Designing a minibinder against a DUF4138 domain

A tyrosine in a loop is the most distinctive residue of this site on a DUF4138 domain-containing protein from Flavobacteriaceae. Facing it is a three-helix minibinder of 71 residues. All structures and binding changes here come from computer prediction, not from experiment.

Target sequence: MKQFLFAACLLAFFSVQAQDNHVDRVQIGDQLVLGAPSGSHYKHVDVPRKNFIIKRGGIANLSALVNESVTITDISYGKTSLVTFKRTDGKKFFRVYKTLTARLNEAVDAGEVKIPDGTNMLP

Starting binder: SPEEEEEKEEDKRYLIRNIQMLTSKILAYMAAGDSPENRKRIAILKKQLLKIAKKVGEPKIIAAVLAVIAL

The tyrosine is target Y77, which meets binder N18 and L22 on helix 1 and I52 on helix 2. Mutations always belong to the binder. Each variant is made from and compared with the reference, the best design so far, initially the starting binder.

The first variant combines T23I in helix 1, Q48E in helix 2 and K60T in helix 3. Only Q48 has a steady contact, against target I28. Computed binding goes down. E48 still meets I28 but lies near the target's negative D74, so repulsion is a plausible cause, though the mutations are not separated.

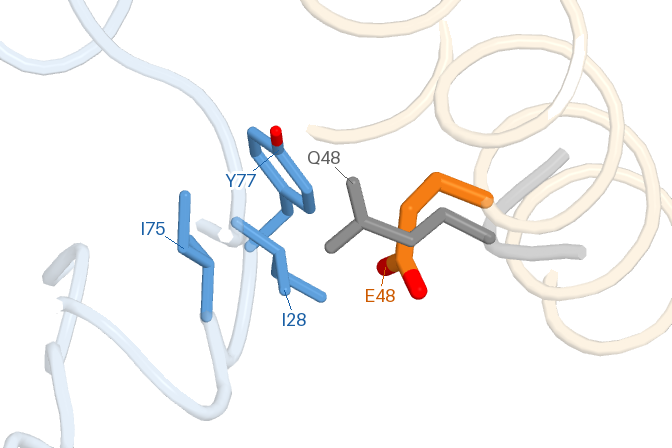
Q48E near target I28, I75 and Y77, with the old side chain gray, the new one orange and target residues blue. In every panel, a dashed line is a polar contact in that particular model; a bond that most other predictions lack is treated as absent in the text.

K25V replaces a helix 1 lysine that hydrogen bonds to the backbone of target D24 and V26. Predicted binding is much weaker, and no reliable binding arrangement emerges. Valine's short side chain cannot donate hydrogen bonds, so an anchor is probably lost.

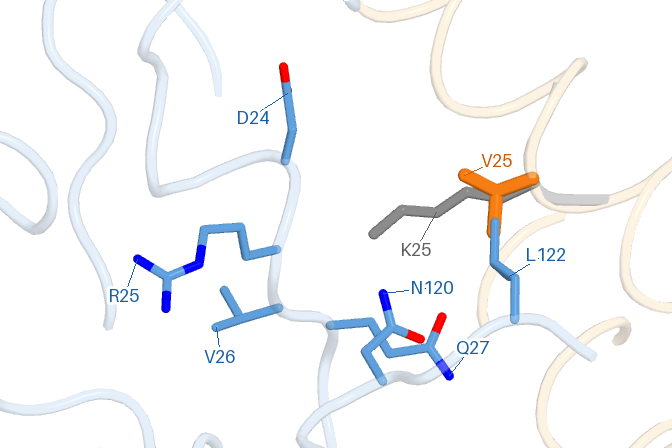
K25V beside target D24, V26 and L122.

N18M changes a helix 1 asparagine resting against target Y77. The calculation disfavors it. Methionine keeps that contact, but the binder shifts and its Y14 leaves target K79 while gaining a hydrogen bond to target S81. The flexible chain may fit only at a cost to neighboring packing.

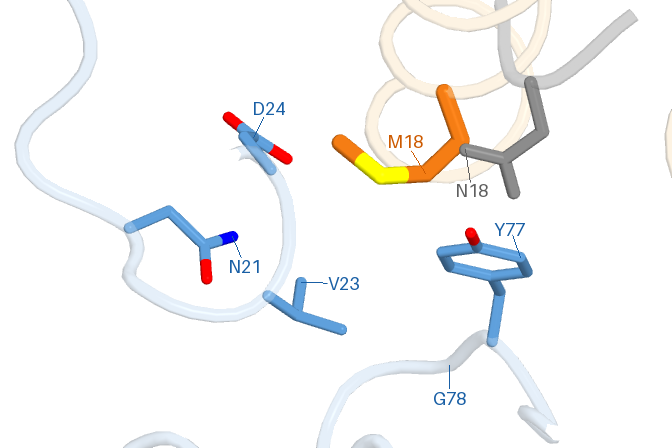
N18M beside target V23, Y77 and G78.

L22K, R41K and Q48E come together. L22 lies against target Y77 and Q48 against target I28, while R41 in helix 2 touches target Q27 and forms a salt bridge with target D30. Predicted affinity decreases sharply, leaving the binder's placement uncertain. Putting a charge into the nonpolar contact with Y77 may add to any cost of E48.

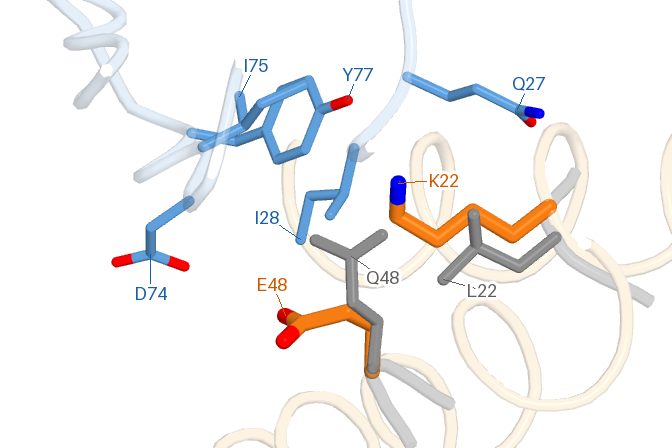
Q48E and L22K with target I28, D74 and Y77.

V68A trims a helix 3 residue with no lasting target contact. It is predicted to be harmful. Alanine makes no steady contact either, yet the binder moves and its Y29 loses target P123. Direct contacts at position 68 do not explain this.

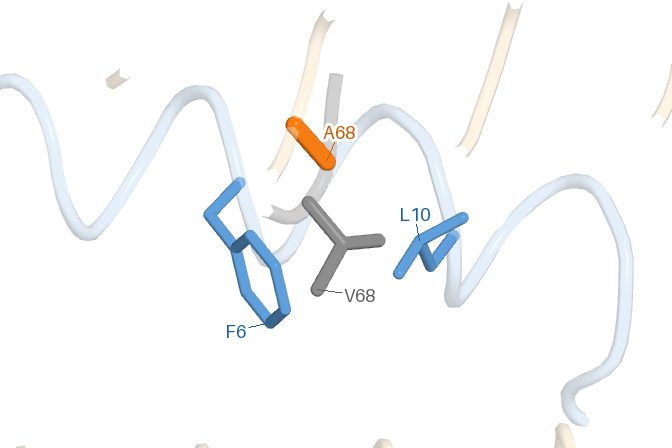
V68A with target F6 and L10.

The next variant pairs L15F, at a helix 1 residue grazing target Y77 and G78, with R41E, at the salt bridge to target D30. Computed binding goes down steeply, with no dependable model of the complex. Reversing the charge could turn attraction into repulsion, although the bulkier F15 may also matter.

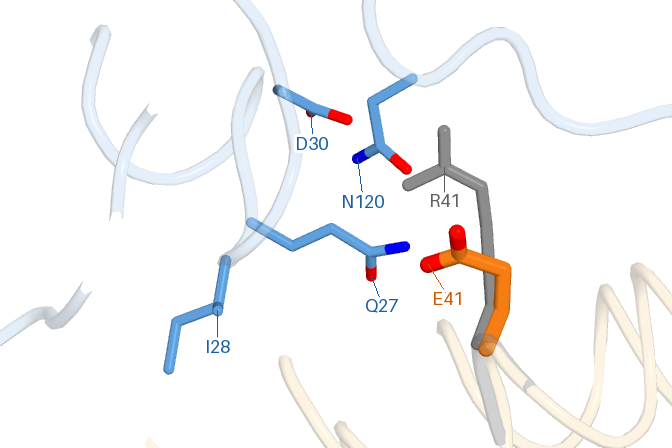
R41E near target Q27, I28 and D30.

E3P, D11E and K25R all lie in helix 1. E3 has no steady partner, D11 just reaches target K79, and K25 bonds to the backbone of target D24 and V26. Predicted binding is stronger, and this variant becomes the reference. In a shifted complex, binder R25 keeps those bonds and adds packing against target L122, while E11 meets target G78 and hydrogen bonds to the K79 backbone. P3 gains no partner. Longer reach with unchanged charge may help at 11 and 25, but no single mutation can be credited.

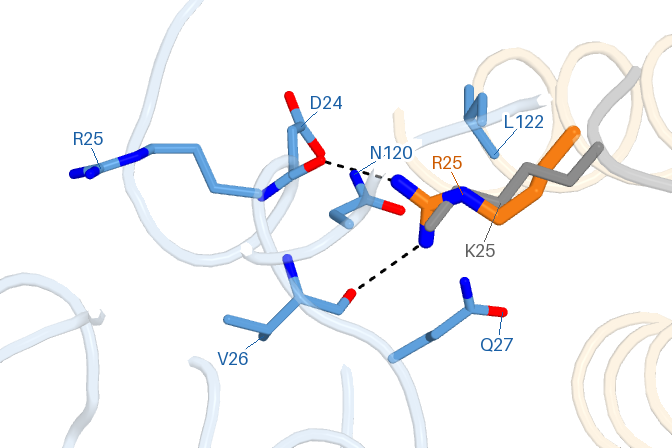
K25R beside target D24, V26 and L122.

Q48H alters the glutamine lying against target I28. It is strongly disfavored by the calculation, which no longer places the binder reliably. This mutation comes alone, so position 48 itself is sensitive, perhaps because a rigid ring fits poorly where a slender amide sits.

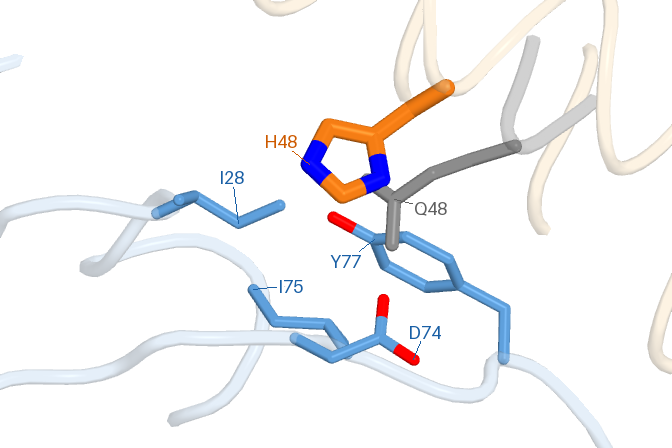
Q48H among target I28, D74, I75 and Y77.

M21I replaces a helix 1 methionine in contact with target D24. Predicted affinity decreases. Isoleucine still touches D24, and binder R17 even gains a salt bridge to it, so the contacts offer no clear explanation.

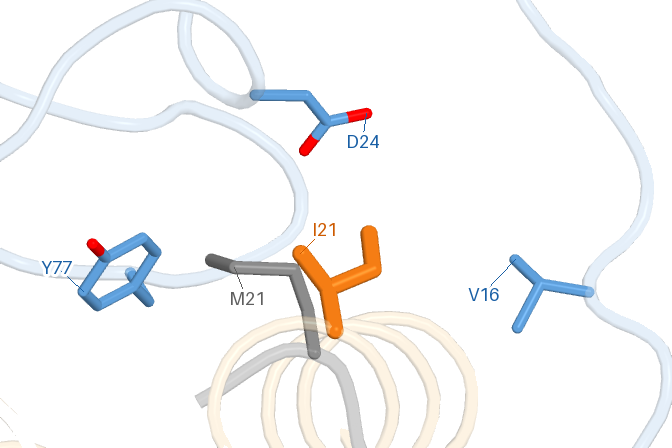
M21I with target V16, D24 and Y77.

A32M enlarges an alanine late in helix 1 that sits against target P123. Computed binding goes up, and the mutation joins the reference. Methionine only brushes the proline, but binder R25 and A28 now pack against it, while Y29 loses target L122. The benefit may come from how the neighboring residues settle.

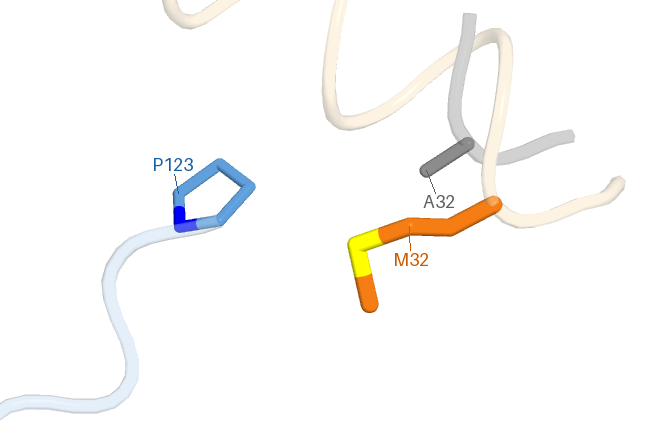
A32M beside target P123.

Y29K in helix 1 arrives with K51N and I52W in helix 2. Y29 hydrogen bonds to target Q27 and lies against target P123, K51 skims target D74, and I52 meets target Y77. The set is predicted to be very harmful, and no trustworthy arrangement is found. Losing the ring at 29 or crowding Y77 with tryptophan could each be responsible.

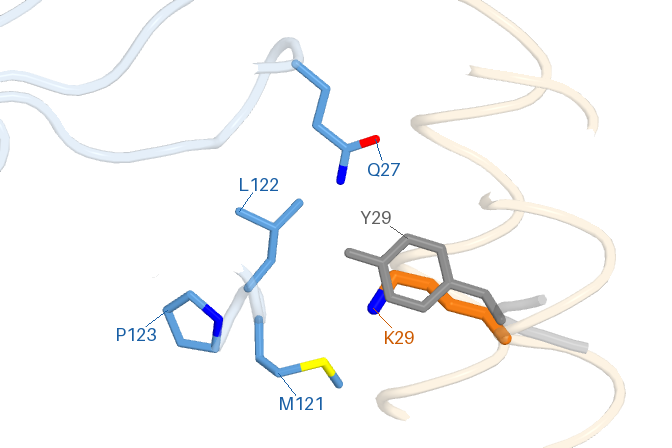
Y29K near target Q27, M121, L122 and P123.

K55I removes a helix 2 lysine that hydrogen bonds to the backbone of target Y77. The change is predicted to be harmless, but brings no clear gain and is not kept. Isoleucine has no steady target contact, which suggests that this hydrogen bond contributes little.

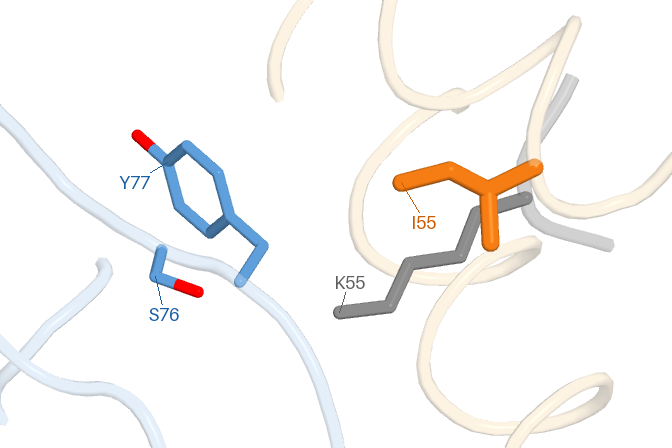
K55I near target S76 and Y77.

Y14D and Q48Y change a helix 1 tyrosine lying over target G78 and K79 and the glutamine at target I28. Predicted binding is far weaker, and the geometry becomes uncertain. Aspartate cannot supply the tyrosine's broad surface, and a ring at 48 may be troublesome, as histidine suggests.

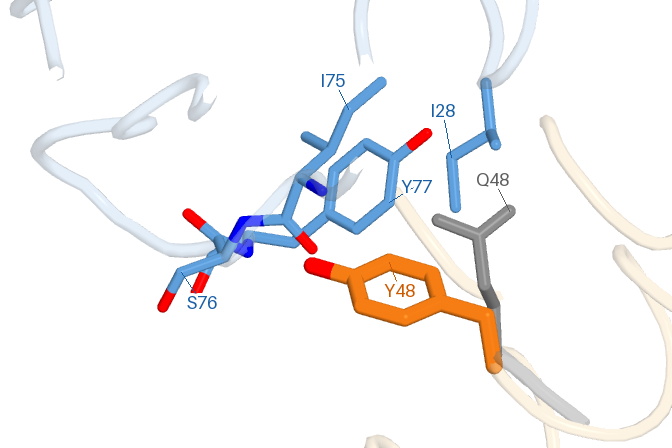
Q48Y among target I28, I75, S76 and Y77.

L15W and Q20I affect helix 1, where L15 now rests on target G78 and Q20 lightly touches target F14. Predicted affinity decreases greatly. The binder sits differently, with W15 grazing target D74 and I20 lacking a steady partner. Tryptophan may be too large for the space beside G78.

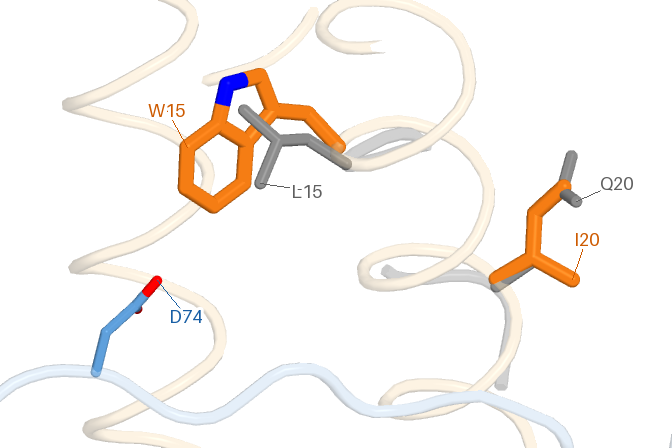
L15W and Q20I with target D74.

Q20L and Q48P replace the glutamines near target F14 and I28, respectively. Computed binding goes down a long way. L20 has no stable contact, P48 meets target Y77, and binder E11, L15 and M21 lose contacts with target K79, G78 and D24. Proline lacks the backbone NH that a helix uses for hydrogen bonding and may distort helix 2.

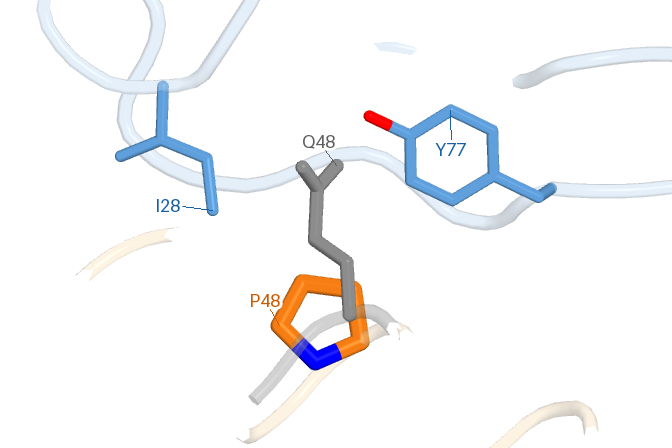
Q48P with target I28 and Y77.

N18F is paired with L45H in helix 2. N18 touches target Y77 and now hydrogen bonds to the target's G78 backbone, while L45 scarcely reaches target Q27. The pair is favored by the calculation and enters the reference. F18 spreads across target V23, Y77 and G78, H45 packs against Q27, and binder R41 meets target M121, although L15 loses G78 and M21 loses target D24. A flat ring may fill this patch better than the methionine tried earlier, but H45 could also account for the gain.

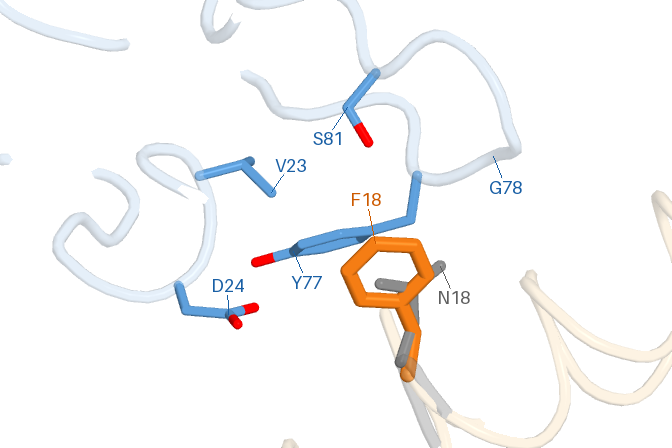
N18F among target V23, Y77 and G78.

R17Y, R41V and H45P alter a helix 1 salt bridge to target D24 and the helix 2 contacts with target M121 and Q27. Predicted binding is weaker. Y17 touches and hydrogen bonds to D24, V41 only grazes Q27, and P45 has no steady contact. The lost charge pair, reduced packing and a proline within a helix are all possible causes.

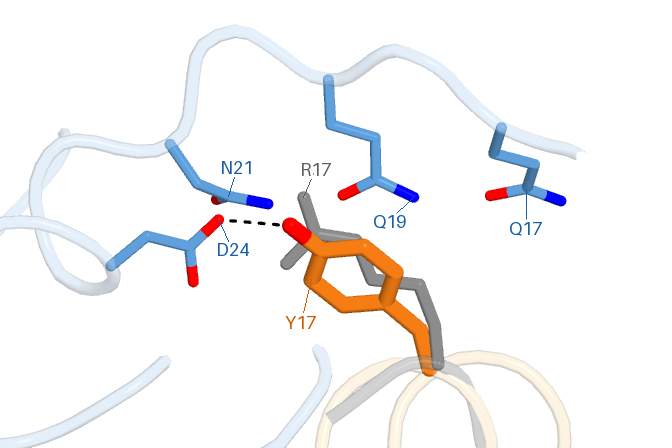
R17Y near target Q19, N21 and D24.

L15Y, R25Y and R41N come together. L15 brushes target Y77 and G78, R41 meets target M121, and binder R25 bonds to the backbone of target D24 and V26 while lying against target L122 and P123. The calculation strongly disfavors this variant and gives no reliable placement. Loss of the anchor at 25 would agree with K25V, though the other mutations may contribute.

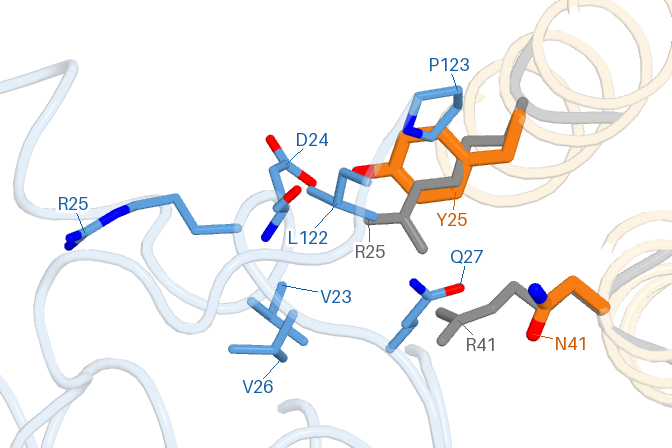
R25Y and R41N with target D24, V26, L122 and P123.

The best design overall carries E3P, D11E, N18F, K25R, A32M and L45H. Its predicted binding is much stronger than that of the starting binder, and its interface is modelled with confidence.

Final binder: SPPEEEEKEEEKRYLIRFIQMLTSRILAYMAMGDSPENRKRIAIHKKQLLKIAKKVGEPKIIAAVLAVIAL

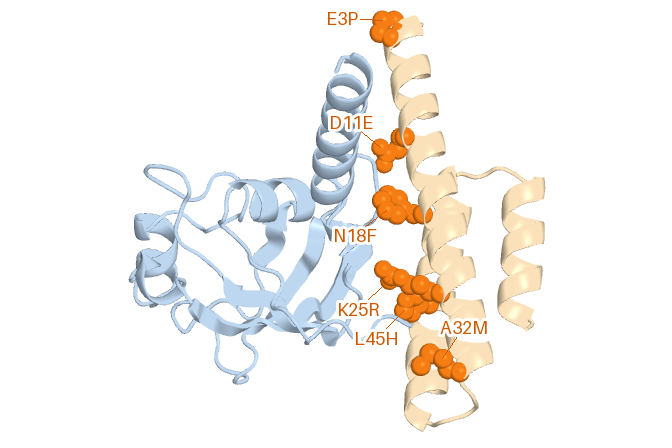
The final complex, with the target pale blue, the binder pale orange and side chains that differ from the start as orange spheres.

The predictions favor a binder that surrounds target Y77 with nonpolar side chains, here F18, M21, L22 and I52. Along the target's adjoining G78 and K79, binder Y14 supplies an aromatic face, E10 a salt bridge and E11 a backbone hydrogen bond. Binder position 25 appears to need a long, positive hydrogen bond donor for the backbone of target D24 and V26, while R17 pairs with the charge of D24. Binder A28, Y29 and M32 cover target P123. On helix 2, H45 meets target Q27, and glutamine is preferred at 48, where it touches target I28 and bonds to the backbone of target I75.

Single mutations argue against valine at binder position 25, histidine at 48, methionine at 18, isoleucine at 21 and alanine at 68. Less certainly, because the mutations come in groups, the predictions also disfavor aromatic bulk at 15, negative charge facing target D30 or D74, and proline inside helix 2.